# Shaping an antibody against an XRE family regulator

The target is an XRE family transcriptional regulator from Chlamydiota, possibly just one domain of it. The binder is an antibody Fv, the paired heavy-chain and light-chain variable domains. Everything said here about structures and binding comes from computational prediction rather than measurement.

Target sequence: MAKKDERRKNPILIEFAKKVRSRRYELGLTQEKLAEIAEFHVNFIGGIERATRNPSLISIVKLASALKINLRDLIPFK

Starting design: VH: QVQLQQSGDDLVKPGASVKLSCKASGYTFSIYNLDWIKQRPGQGLEWIGRIVPSLGKIYYNEIFKGKATLTVDISSSTAYIQLSSLSSEDSAVYFCARVRFLIASLDYWGQGTSVTVSS VL: DIQMTQSPASLSASVGETVTITCRTSGDEDPPVAWYQQKQGKSPQLLVYNTDDLADGVPSRFSGSGSVTQYTLKISSLQPEDFGNYYCQHFGPGSLTFGGGTKVEIK

The two are predicted to dock like this:
Amino acid sequence: MAKKDERRKNPILIEFAKKVRSRRYELGLTQEKLAEIAEFHVNFIGGIERATRNPSLISIVKLASALKINLRDLIPFK
Amino acid sequence: QVQLQQSGDDLVKPGASVKLSCKASGYTFSIYNLDWIKQRPGQGLEWIGRIVPSLGKIYYNEIFKGKATLTVDISSSTAYIQLSSLSSEDSAVYFCARVRFLIASLDYWGQGTSVTVSS
Amino acid sequence: DIQMTQSPASLSASVGETVTITCRTSGDEDPPVAWYQQKQGKSPQLLVYNTDDLADGVPSRFSGSGSVTQYTLKISSLQPEDFGNYYCQHFGPGSLTFGGGTKVEIK
Repeated sequence: MAKKDERRKNPILIEFAKKVRSRRYELGLTQEKLAEIAEFHVNFIGGIERATRNPSLISIVKLASALKINLRDLIPFK
Repeated sequence: QVQLQQSGDDLVKPGASVKLSCKASGYTFSIYNLDWIKQRPGQGLEWIGRIVPSLGKIYYNEIFKGKATLTVDISSSTAYIQLSSLSSEDSAVYFCARVRFLIASLDYWGQGTSVTVSS
Repeated sequence: DIQMTQSPASLSASVGETVTITCRTSGDEDPPVAWYQQKQGKSPQLLVYNTDDLADGVPSRFSGSGSVTQYTLKISSLQPEDFGNYYCQHFGPGSLTFGGGTKVEIK
């Protein structure tokens, strides 16, 4: 089930999701705590990490700030 | 080119302490996290803890709190583990390993340091 | 914290066979899983990261897969150099857990 759904996801979103999750883990944060810091609903963080949401530029900037990381390190293509 | 060079093997008495080192080279030390792993003879891998230099944070496996103390000297690119109140259960090989930047994996491992606690 | 159960603890196989090693987790976050090979007397070596990405220099006969609670390492067409111990590994917030290991032996 989950594998077939993921085959339709954008590779950029998949790579972004992996980086967000990895950095969140480095910070020792739950999804709920990251959502609190970034001022998002926890479902938005969950959707990002499952690669089911395509975040806006503003959302990506807020995530990078909350994750204490340069935006360029979070973006997968460079 | 990436290299984690660990200190030499040690034979120690019960109740003593030992401090092991892991010197990193070939990469920007402060960007990558570094983990310590224990392996008893003939047994599996056991995670001890993680040093996160960029955040000044250290995480411990709960079972090693009070046994292991992790420290780091960023200027010399060296991580340390101190093991206290040594007993036979602490006889093991201790590895350091680098956590890949933003990737959840241990991509480079030191050669290991064998600690033997003799009675 | 998240438990990892690795199976089997050991297996015997002939050169040329295909084997599968499994790790199960107690969590539901679908965390990234890594796989390591350790030959006797040596340090572990990374085989697979992010569940299904091969590390540099690892032969294509190795593959990782899985999601949510079950993850597998598959070794197709075993070679003599593939015998040894294999460990899965899971990351969590400020934490890391290894599976118990699988010894792969020559039949």

The target's site centres on a helical stretch from Glu15 to Leu27 and the loop residues Gly28 and Leu29, with Lys68, Ile69 and Asp73 alongside. Numbering is sequential along each chain and follows no antibody scheme. Each mutant is compared with the parent sequence, the best design up to that point.

## 1. Heavy-chain p.Tyr59His; light-chain p.Phe91Ile and p.Gly94Ile

Heavy-chain Tyr59, in CDR-H2, hydrogen-bonds to the target backbone from Glu26 to Gly28. In CDR-L3, light-chain Phe91 rests on target Tyr25, and Gly94 makes a backbone-to-backbone hydrogen bond with it.

Under these swaps, the predicted interface becomes far weaker, and the parent stays. No reliable pose emerges, so we cannot tell which swap is responsible.

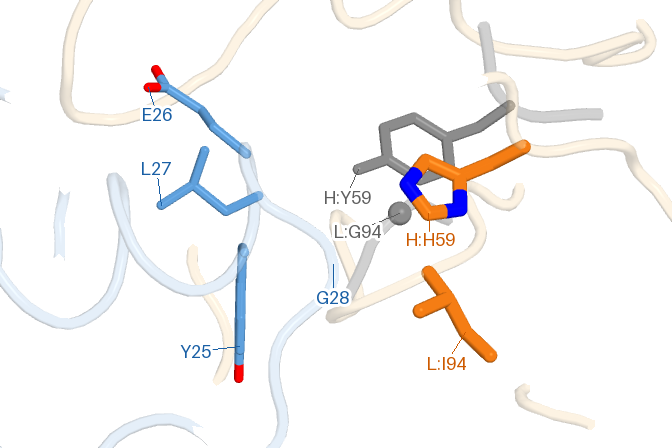
Heavy-chain p.Tyr59His and light-chain p.Gly94Ile, old side chains gray and new ones orange, with target Tyr25 to Gly28 in blue. Only one of the repeated predictions is pictured each time, with dashes for its possible hydrogen bonds; the text follows the consensus of the predictions, so the two can differ.

## 2. Heavy-chain p.Ser54Val, p.Arg100Gly and p.Ile103Phe

Ser54, in CDR-H2, grazes target Arg23. In CDR-H3, Arg100 has no lasting contact, while the Ile103 backbone bonds to target Ser22.

Binding-wise, this mutant is predicted to be improved, and it becomes the parent. Heavy-chain Val54 lies against target Lys68, and the backbone bond of heavy-chain Leu102 moves from target Ser22 to Glu26. Added nonpolar contact and less positive charge near a basic site may both help.

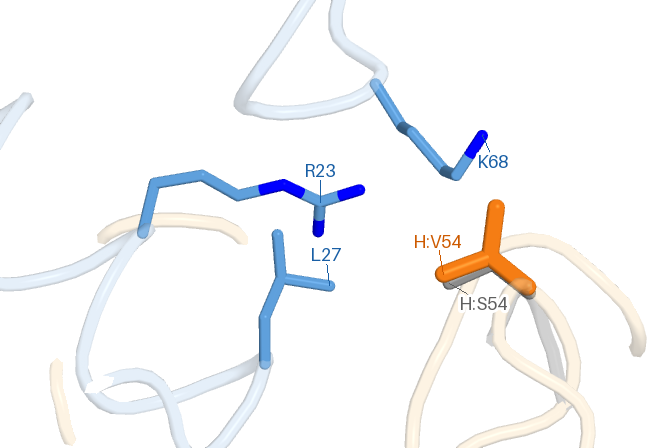
Heavy-chain p.Ser54Val near target Arg23, Leu27 and Lys68, with the old binder overlaid on the new pose.

## 3. Light-chain p.Pro32Leu

Pro32, in CDR-L1, sits against target Tyr25.

Predicted binding improves, and the swap is kept. Leucine reaches target Arg21 and Ser22 as well, CDR-H3 gains backbone bonds to that serine, and light-chain Asp30 forms a salt bridge with the arginine. The longer nonpolar side chain probably fits the helix surface better.

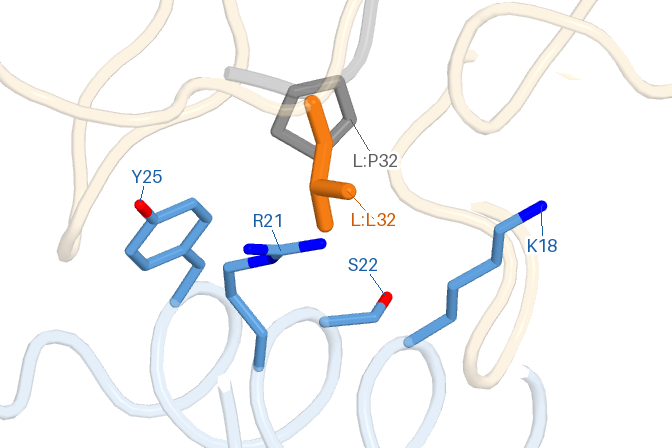
Light-chain p.Pro32Leu with target Lys18, Arg21, Ser22 and Tyr25.

## 4. Heavy-chain p.Phe101Ile and p.Leu102Ser

Both CDR-H3 residues touch target Ile69 and Asp73. Leu102 also contacts target Lys19 and Arg23, and its backbone bonds to Ser22 and Glu26.

The modelled interface grows stronger, giving a new parent. Heavy-chain Ile101 keeps both partners, Ser102 bonds to the backbone of target Asp73, and heavy-chain Phe103 adds a backbone bond to target Glu26. Smaller side chains may let the loop settle closer.

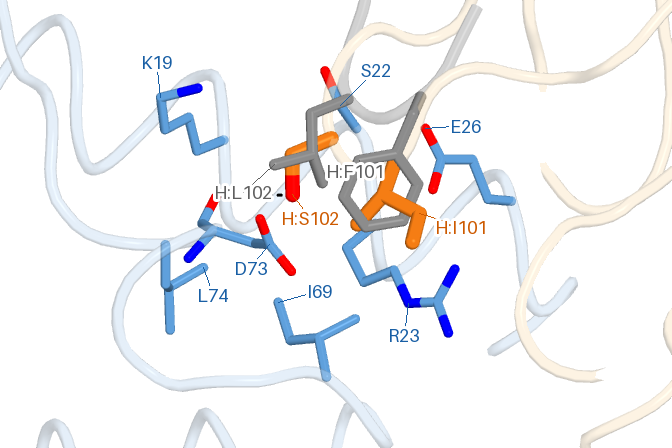
Heavy-chain p.Phe101Ile and p.Leu102Ser with target Lys19, Glu26, Ile69 and Asp73.

## 5. Light-chain p.Gly94Ala

Gly94 holds target Tyr25 through a bond between their backbones.

The mutant's predicted binding is essentially unchanged, so the parent stays. Alanine keeps the bond, and there appears to be room for a methyl group.

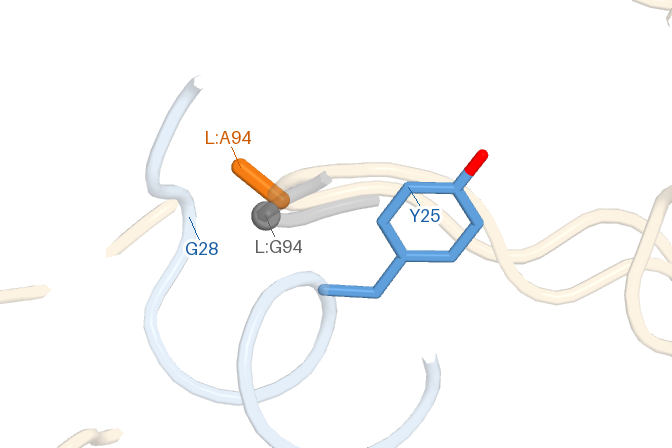
Light-chain p.Gly94Ala with target Tyr25 and Gly28.

## 6. Heavy-chain p.Ser102Gly; light-chain p.Val33Ile and p.Asp53Asn

Heavy-chain Ser102 contacts target Lys19, Glu26 and Asp73. Light-chain Val33 has no regular partner, while Asp53, in CDR-L2, pairs with target Lys18 but lies near the like-charged Glu15.

Binding is predicted to improve, and all three swaps carry forward. Heavy-chain Gly102 retains the backbone bond to target Glu26. Light-chain Ile33 stays off the interface, and Asn53 hydrogen-bonds to both target Glu15 and Lys18. A neutral amide plausibly suits this mixed-charge patch, though its contribution is not isolated.

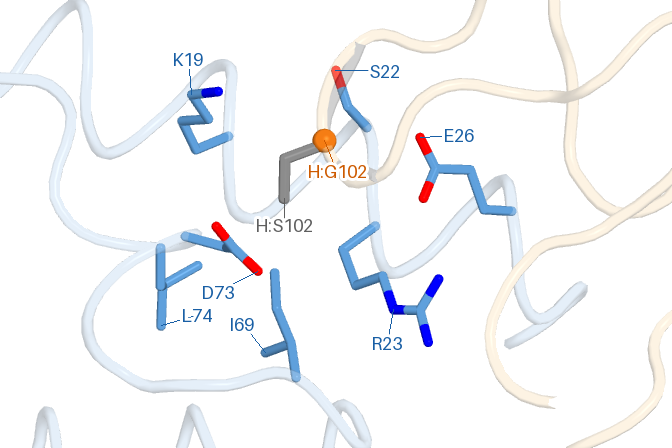
Heavy-chain p.Ser102Gly with target Lys19, Ser22, Glu26 and Asp73.

## 7. Heavy-chain p.Val52Pro; light-chain p.Pro93Gln

Heavy-chain Val52 brushes target Glu26 and Leu27, and light-chain Pro93 lies against target Tyr25 and Gly28.

The computed interface becomes far weaker, and the parent is retained. With no trustworthy pose, the cause is uncertain, but adding or removing proline could reshape either loop.

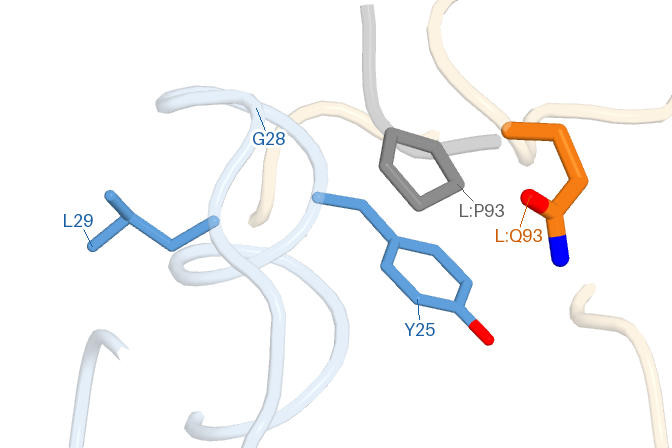
Light-chain p.Pro93Gln overlaid on the parent's pose, with target Tyr25, Gly28 and Leu29.

## 8. Heavy-chain p.Val54Ala and p.Gly102Arg

Val54 touches target Lys68, and the Gly102 backbone bonds to target Glu26.

This mutant is impaired in predicted binding and is dropped. Heavy-chain Ala54 keeps its contact, but Arg102 loses the backbone bond and brings positive charge near target Lys19. Repulsion and bulk are likely contributors.

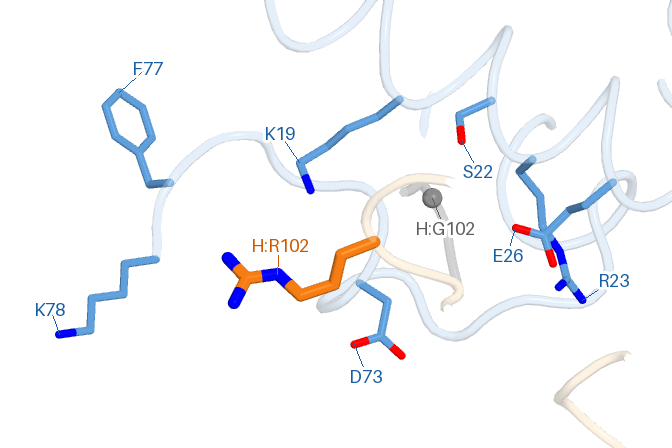
Heavy-chain p.Gly102Arg with target Lys19, Arg23, Glu26 and Asp73.

## 9. Heavy-chain p.Gly102Tyr and p.Phe103Tyr; light-chain p.Asn53Phe

Both heavy-chain residues bond to target Glu26 through their backbones. Light-chain Asn53 links target Glu15 and Lys18.

Predicted binding worsens sharply, and the parent stands. Both tyrosines keep the backbone bonds, and heavy-chain Tyr102 touches a broad patch including target Lys19, Arg23 and Leu74. Light-chain Phe53, however, loses its hydrogen bonds. That loss, or crowding in CDR-H3, may outweigh the added contact.

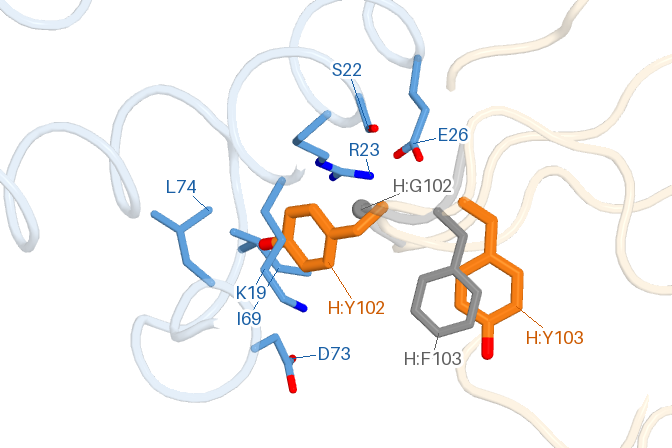
Heavy-chain p.Gly102Tyr and p.Phe103Tyr with target Lys19, Arg23, Glu26 and Leu74.

## 10. Heavy-chain p.Leu55Ile and p.Gly100Thr; light-chain p.Phe91Tyr

Heavy-chain Leu55 contacts target Leu27 and Lys68, and Gly100 skims target Glu26. Light-chain Phe91 rests on target Tyr25 and Glu26.

The interface is expected to weaken, so these swaps are discarded. Heavy-chain Ile55 and light-chain Tyr91 keep their partners, and heavy-chain Thr100 bonds to target Glu26. Yet CDR-L2 loses contacts with target Glu15 and Lys18, perhaps because added bulk shifts the binder.

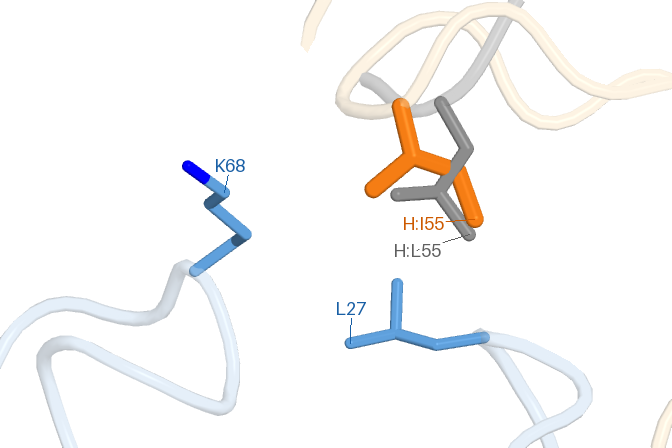
Heavy-chain p.Leu55Ile with target Leu27 and Lys68.

## 11. Heavy-chain p.Leu55Phe; light-chain p.Asp30Glu and p.Pro93Asp

Heavy-chain Leu55 meets target Leu27 and Lys68. Light-chain Asp30 pairs with target Arg21, and Pro93 covers target Tyr25 and Gly28.

Binding-wise, the model rates this mutant as impaired, and the parent remains. Heavy-chain Phe55 additionally reaches target Leu29. Light-chain Glu30 keeps the salt bridge but approaches target Glu6, while Asp93 loses steady contact. Repulsion and lost packing could each contribute.

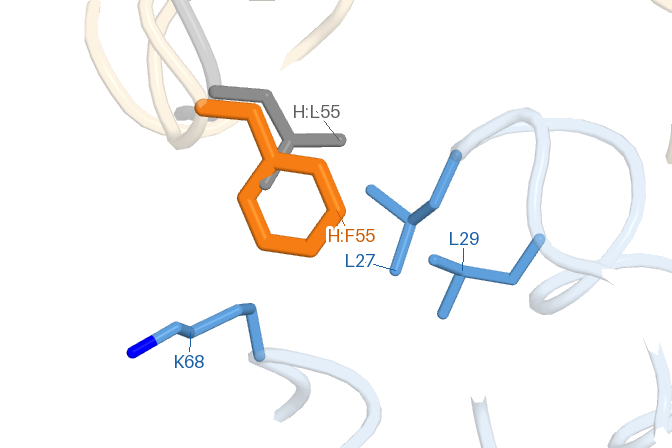
Heavy-chain p.Leu55Phe with target Leu27, Leu29 and Lys68.

## 12. Light-chain p.Phe91Ala

The Phe91 ring lies against target Tyr25 and Glu26.

Computed binding improves, making this the parent. Alanine only grazes target Tyr25, but heavy-chain Tyr59 now packs against target Leu27 and Gly28. Removing bulk may let the binder seat better, consistent with isoleucine and tyrosine here appearing only in poorer mutants.

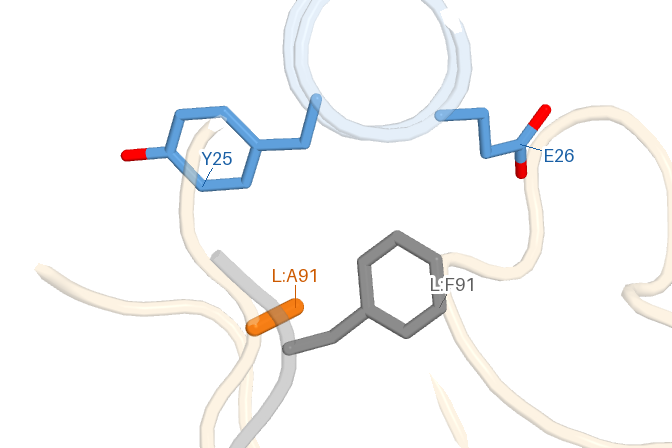
Light-chain p.Phe91Ala with target Tyr25 and Glu26.

## 13. Light-chain p.Leu32Glu

Leu32 spans target Lys18, Arg21 and Ser22.

Under this swap, the predicted interface weakens, and leucine stays. Glutamate gains a salt bridge with target Arg21 but gives up the other two contacts, and other binder residues lose hydrogen bonds to all three. Nonpolar coverage seems worth more here than a charge pair.

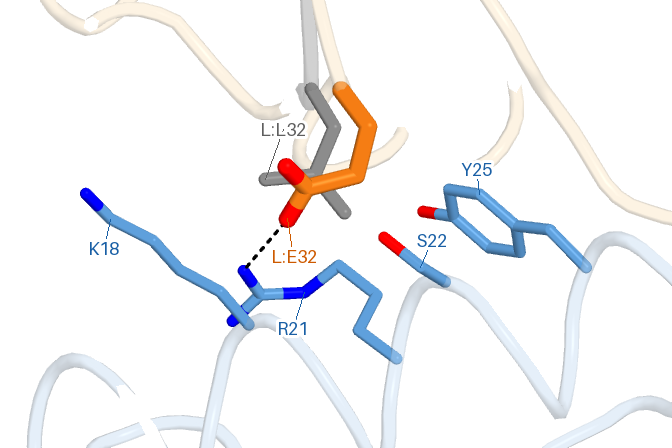
Light-chain p.Leu32Glu with target Lys18, Arg21, Ser22 and Tyr25.

## 14. Heavy-chain p.Tyr59Gly

Tyr59 bonds to the backbone of target Leu27 and packs against it and Gly28.

The mutant is about unchanged in predicted binding, and the parent is kept. Glycine makes no steady contact, so the ring appears dispensable here, which its contacts would not have suggested.

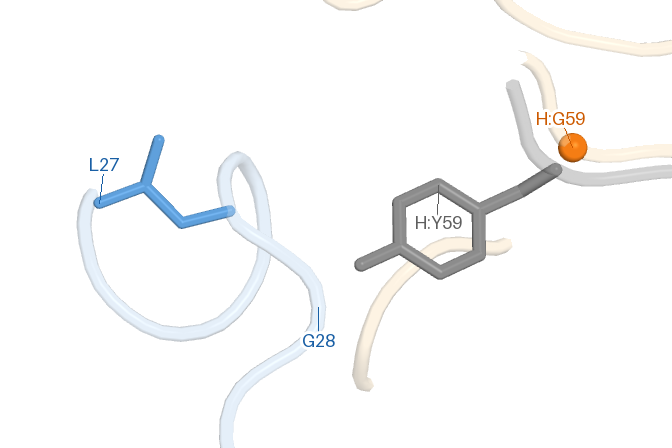
Heavy-chain p.Tyr59Gly with target Leu27 and Gly28.

## 15. Light-chain p.Gly92Met

Gly92, in CDR-L3, makes only glancing contact with target Tyr25.

Modelled binding holds, and the parent stays. Methionine hardly engages the tyrosine either, suggesting that its side chain adds little to the interface.

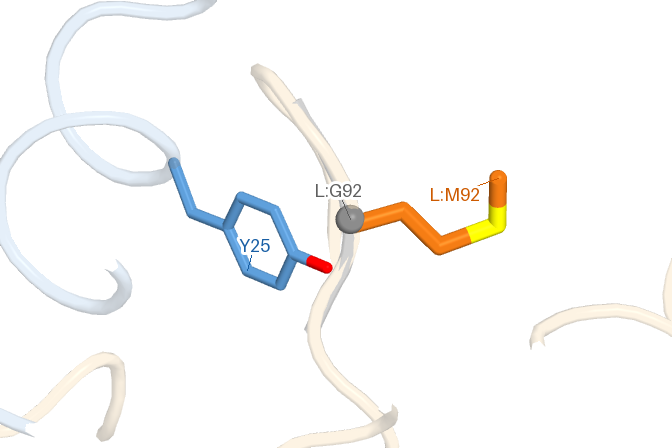
Light-chain p.Gly92Met with target Tyr25.

## 16. Heavy-chain p.Ile31Asp

Ile31, in CDR-H1, just reaches target Arg23.

The predicted interface becomes neither stronger nor weaker, so the swap is not adopted. Aspartate forms no salt bridge with the arginine, probably because it is too peripheral.

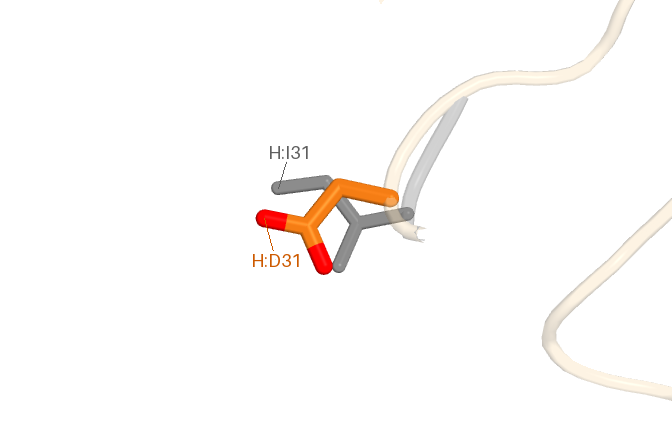
Heavy-chain p.Ile31Asp, with no target residue close enough to be drawn.

## 17. Heavy-chain p.Asn33Gly and p.Val54Ile; light-chain p.Pro93Val

Heavy-chain Asn33 bonds to the backbone of target Glu26, and Val54 touches target Lys68. Light-chain Pro93 sits on target Tyr25 and Gly28.

Predicted binding is impaired, and the parent remains. Heavy-chain Ile54 keeps its partner and light-chain Val93 adds target Leu29, but heavy-chain Gly33 loses contact. The missing hydrogen bond or the loss of proline's rigidity may be responsible.

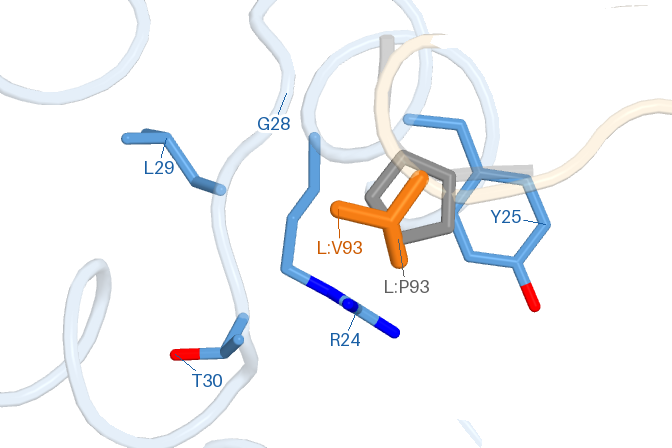
Light-chain p.Pro93Val with target Tyr25, Gly28 and Leu29.

## 18. Heavy-chain p.Gly102Pro

The Gly102 backbone bonds to target Ser22 and Glu26.

Binding is predicted to worsen greatly, and glycine stays. Proline touches target Lys19 and keeps the bond to Ser22, but loses the one to Glu26. It has no backbone NH to donate and restricts the loop's shape, which probably explains the drop.

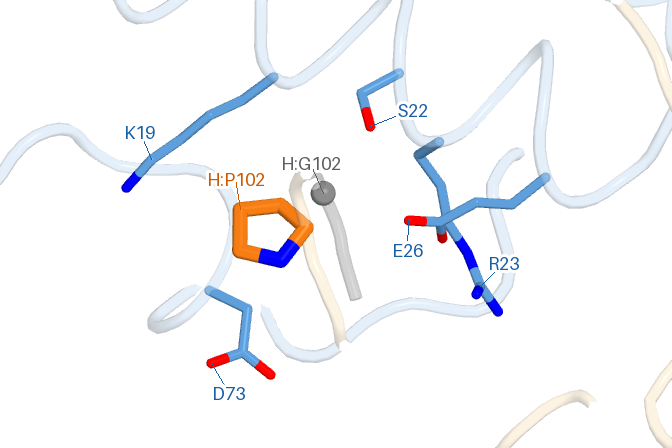
Heavy-chain p.Gly102Pro with target Lys19, Ser22 and Glu26.

## The best design

Mutant 12 is the best overall, with a confidently modelled interface and far better predicted binding than the start. It carries heavy-chain p.Ser54Val, p.Arg100Gly, p.Phe101Ile, p.Leu102Gly and p.Ile103Phe, plus light-chain p.Pro32Leu, p.Val33Ile, p.Asp53Asn and p.Phe91Ala.

Final design: VH: QVQLQQSGDDLVKPGASVKLSCKASGYTFSIYNLDWIKQRPGQGLEWIGRIVPVLGKIYYNEIFKGKATLTVDISSSTAYIQLSSLSSEDSAVYFCARVGIGFASLDYWGQGTSVTVSS VL: DIQMTQSPASLSASVGETVTITCRTSGDEDPLIAWYQQKQGKSPQLLVYNTDNLADGVPSRFSGSGSVTQYTLKISSLQPEDFGNYYCQHAGPGSLTFGGGTKVEIK

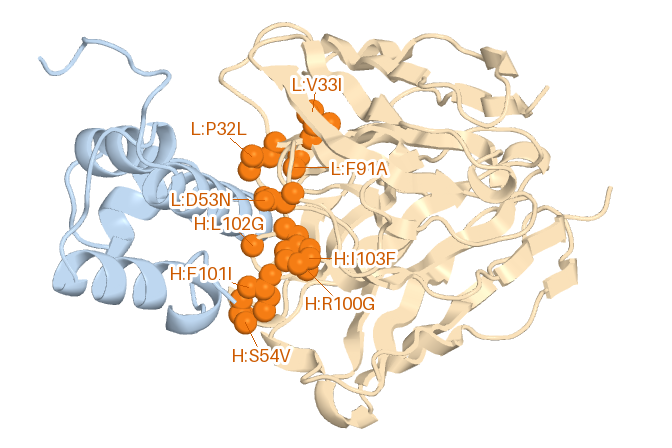
The final complex, target pale blue and binder pale orange, with side chains that differ from the start as orange spheres.

## What this target wants

The predictions favor a CDR-H3 whose backbone, at heavy-chain 102 to 104, hydrogen-bonds to target Ser22 and Glu26, with glycine at 102. Single swaps also support nonpolar leucine at light-chain 32, covering target Lys18, Arg21 and Ser22, and a small alanine at light-chain 91.

Other preferences are less certain because they come from combined swaps. The predictions favor aliphatic side chains at heavy-chain 54, 55 and 101, against target Lys68, Leu27 and Ile69 respectively. They favor asparagine at light-chain 53, between target Glu15 and Lys18, and at heavy-chain 33, beside target Glu26. Against target Tyr25 they favor proline at light-chain 93, followed by a small residue at 94. Heavy-chain 31 and 59 and light-chain 92 each tolerate the one swap tested alone.

The predictions argue against proline at heavy-chain 102, probably against bulk or positive charge there too, and against trading the packing at light-chain 32 for a salt bridge.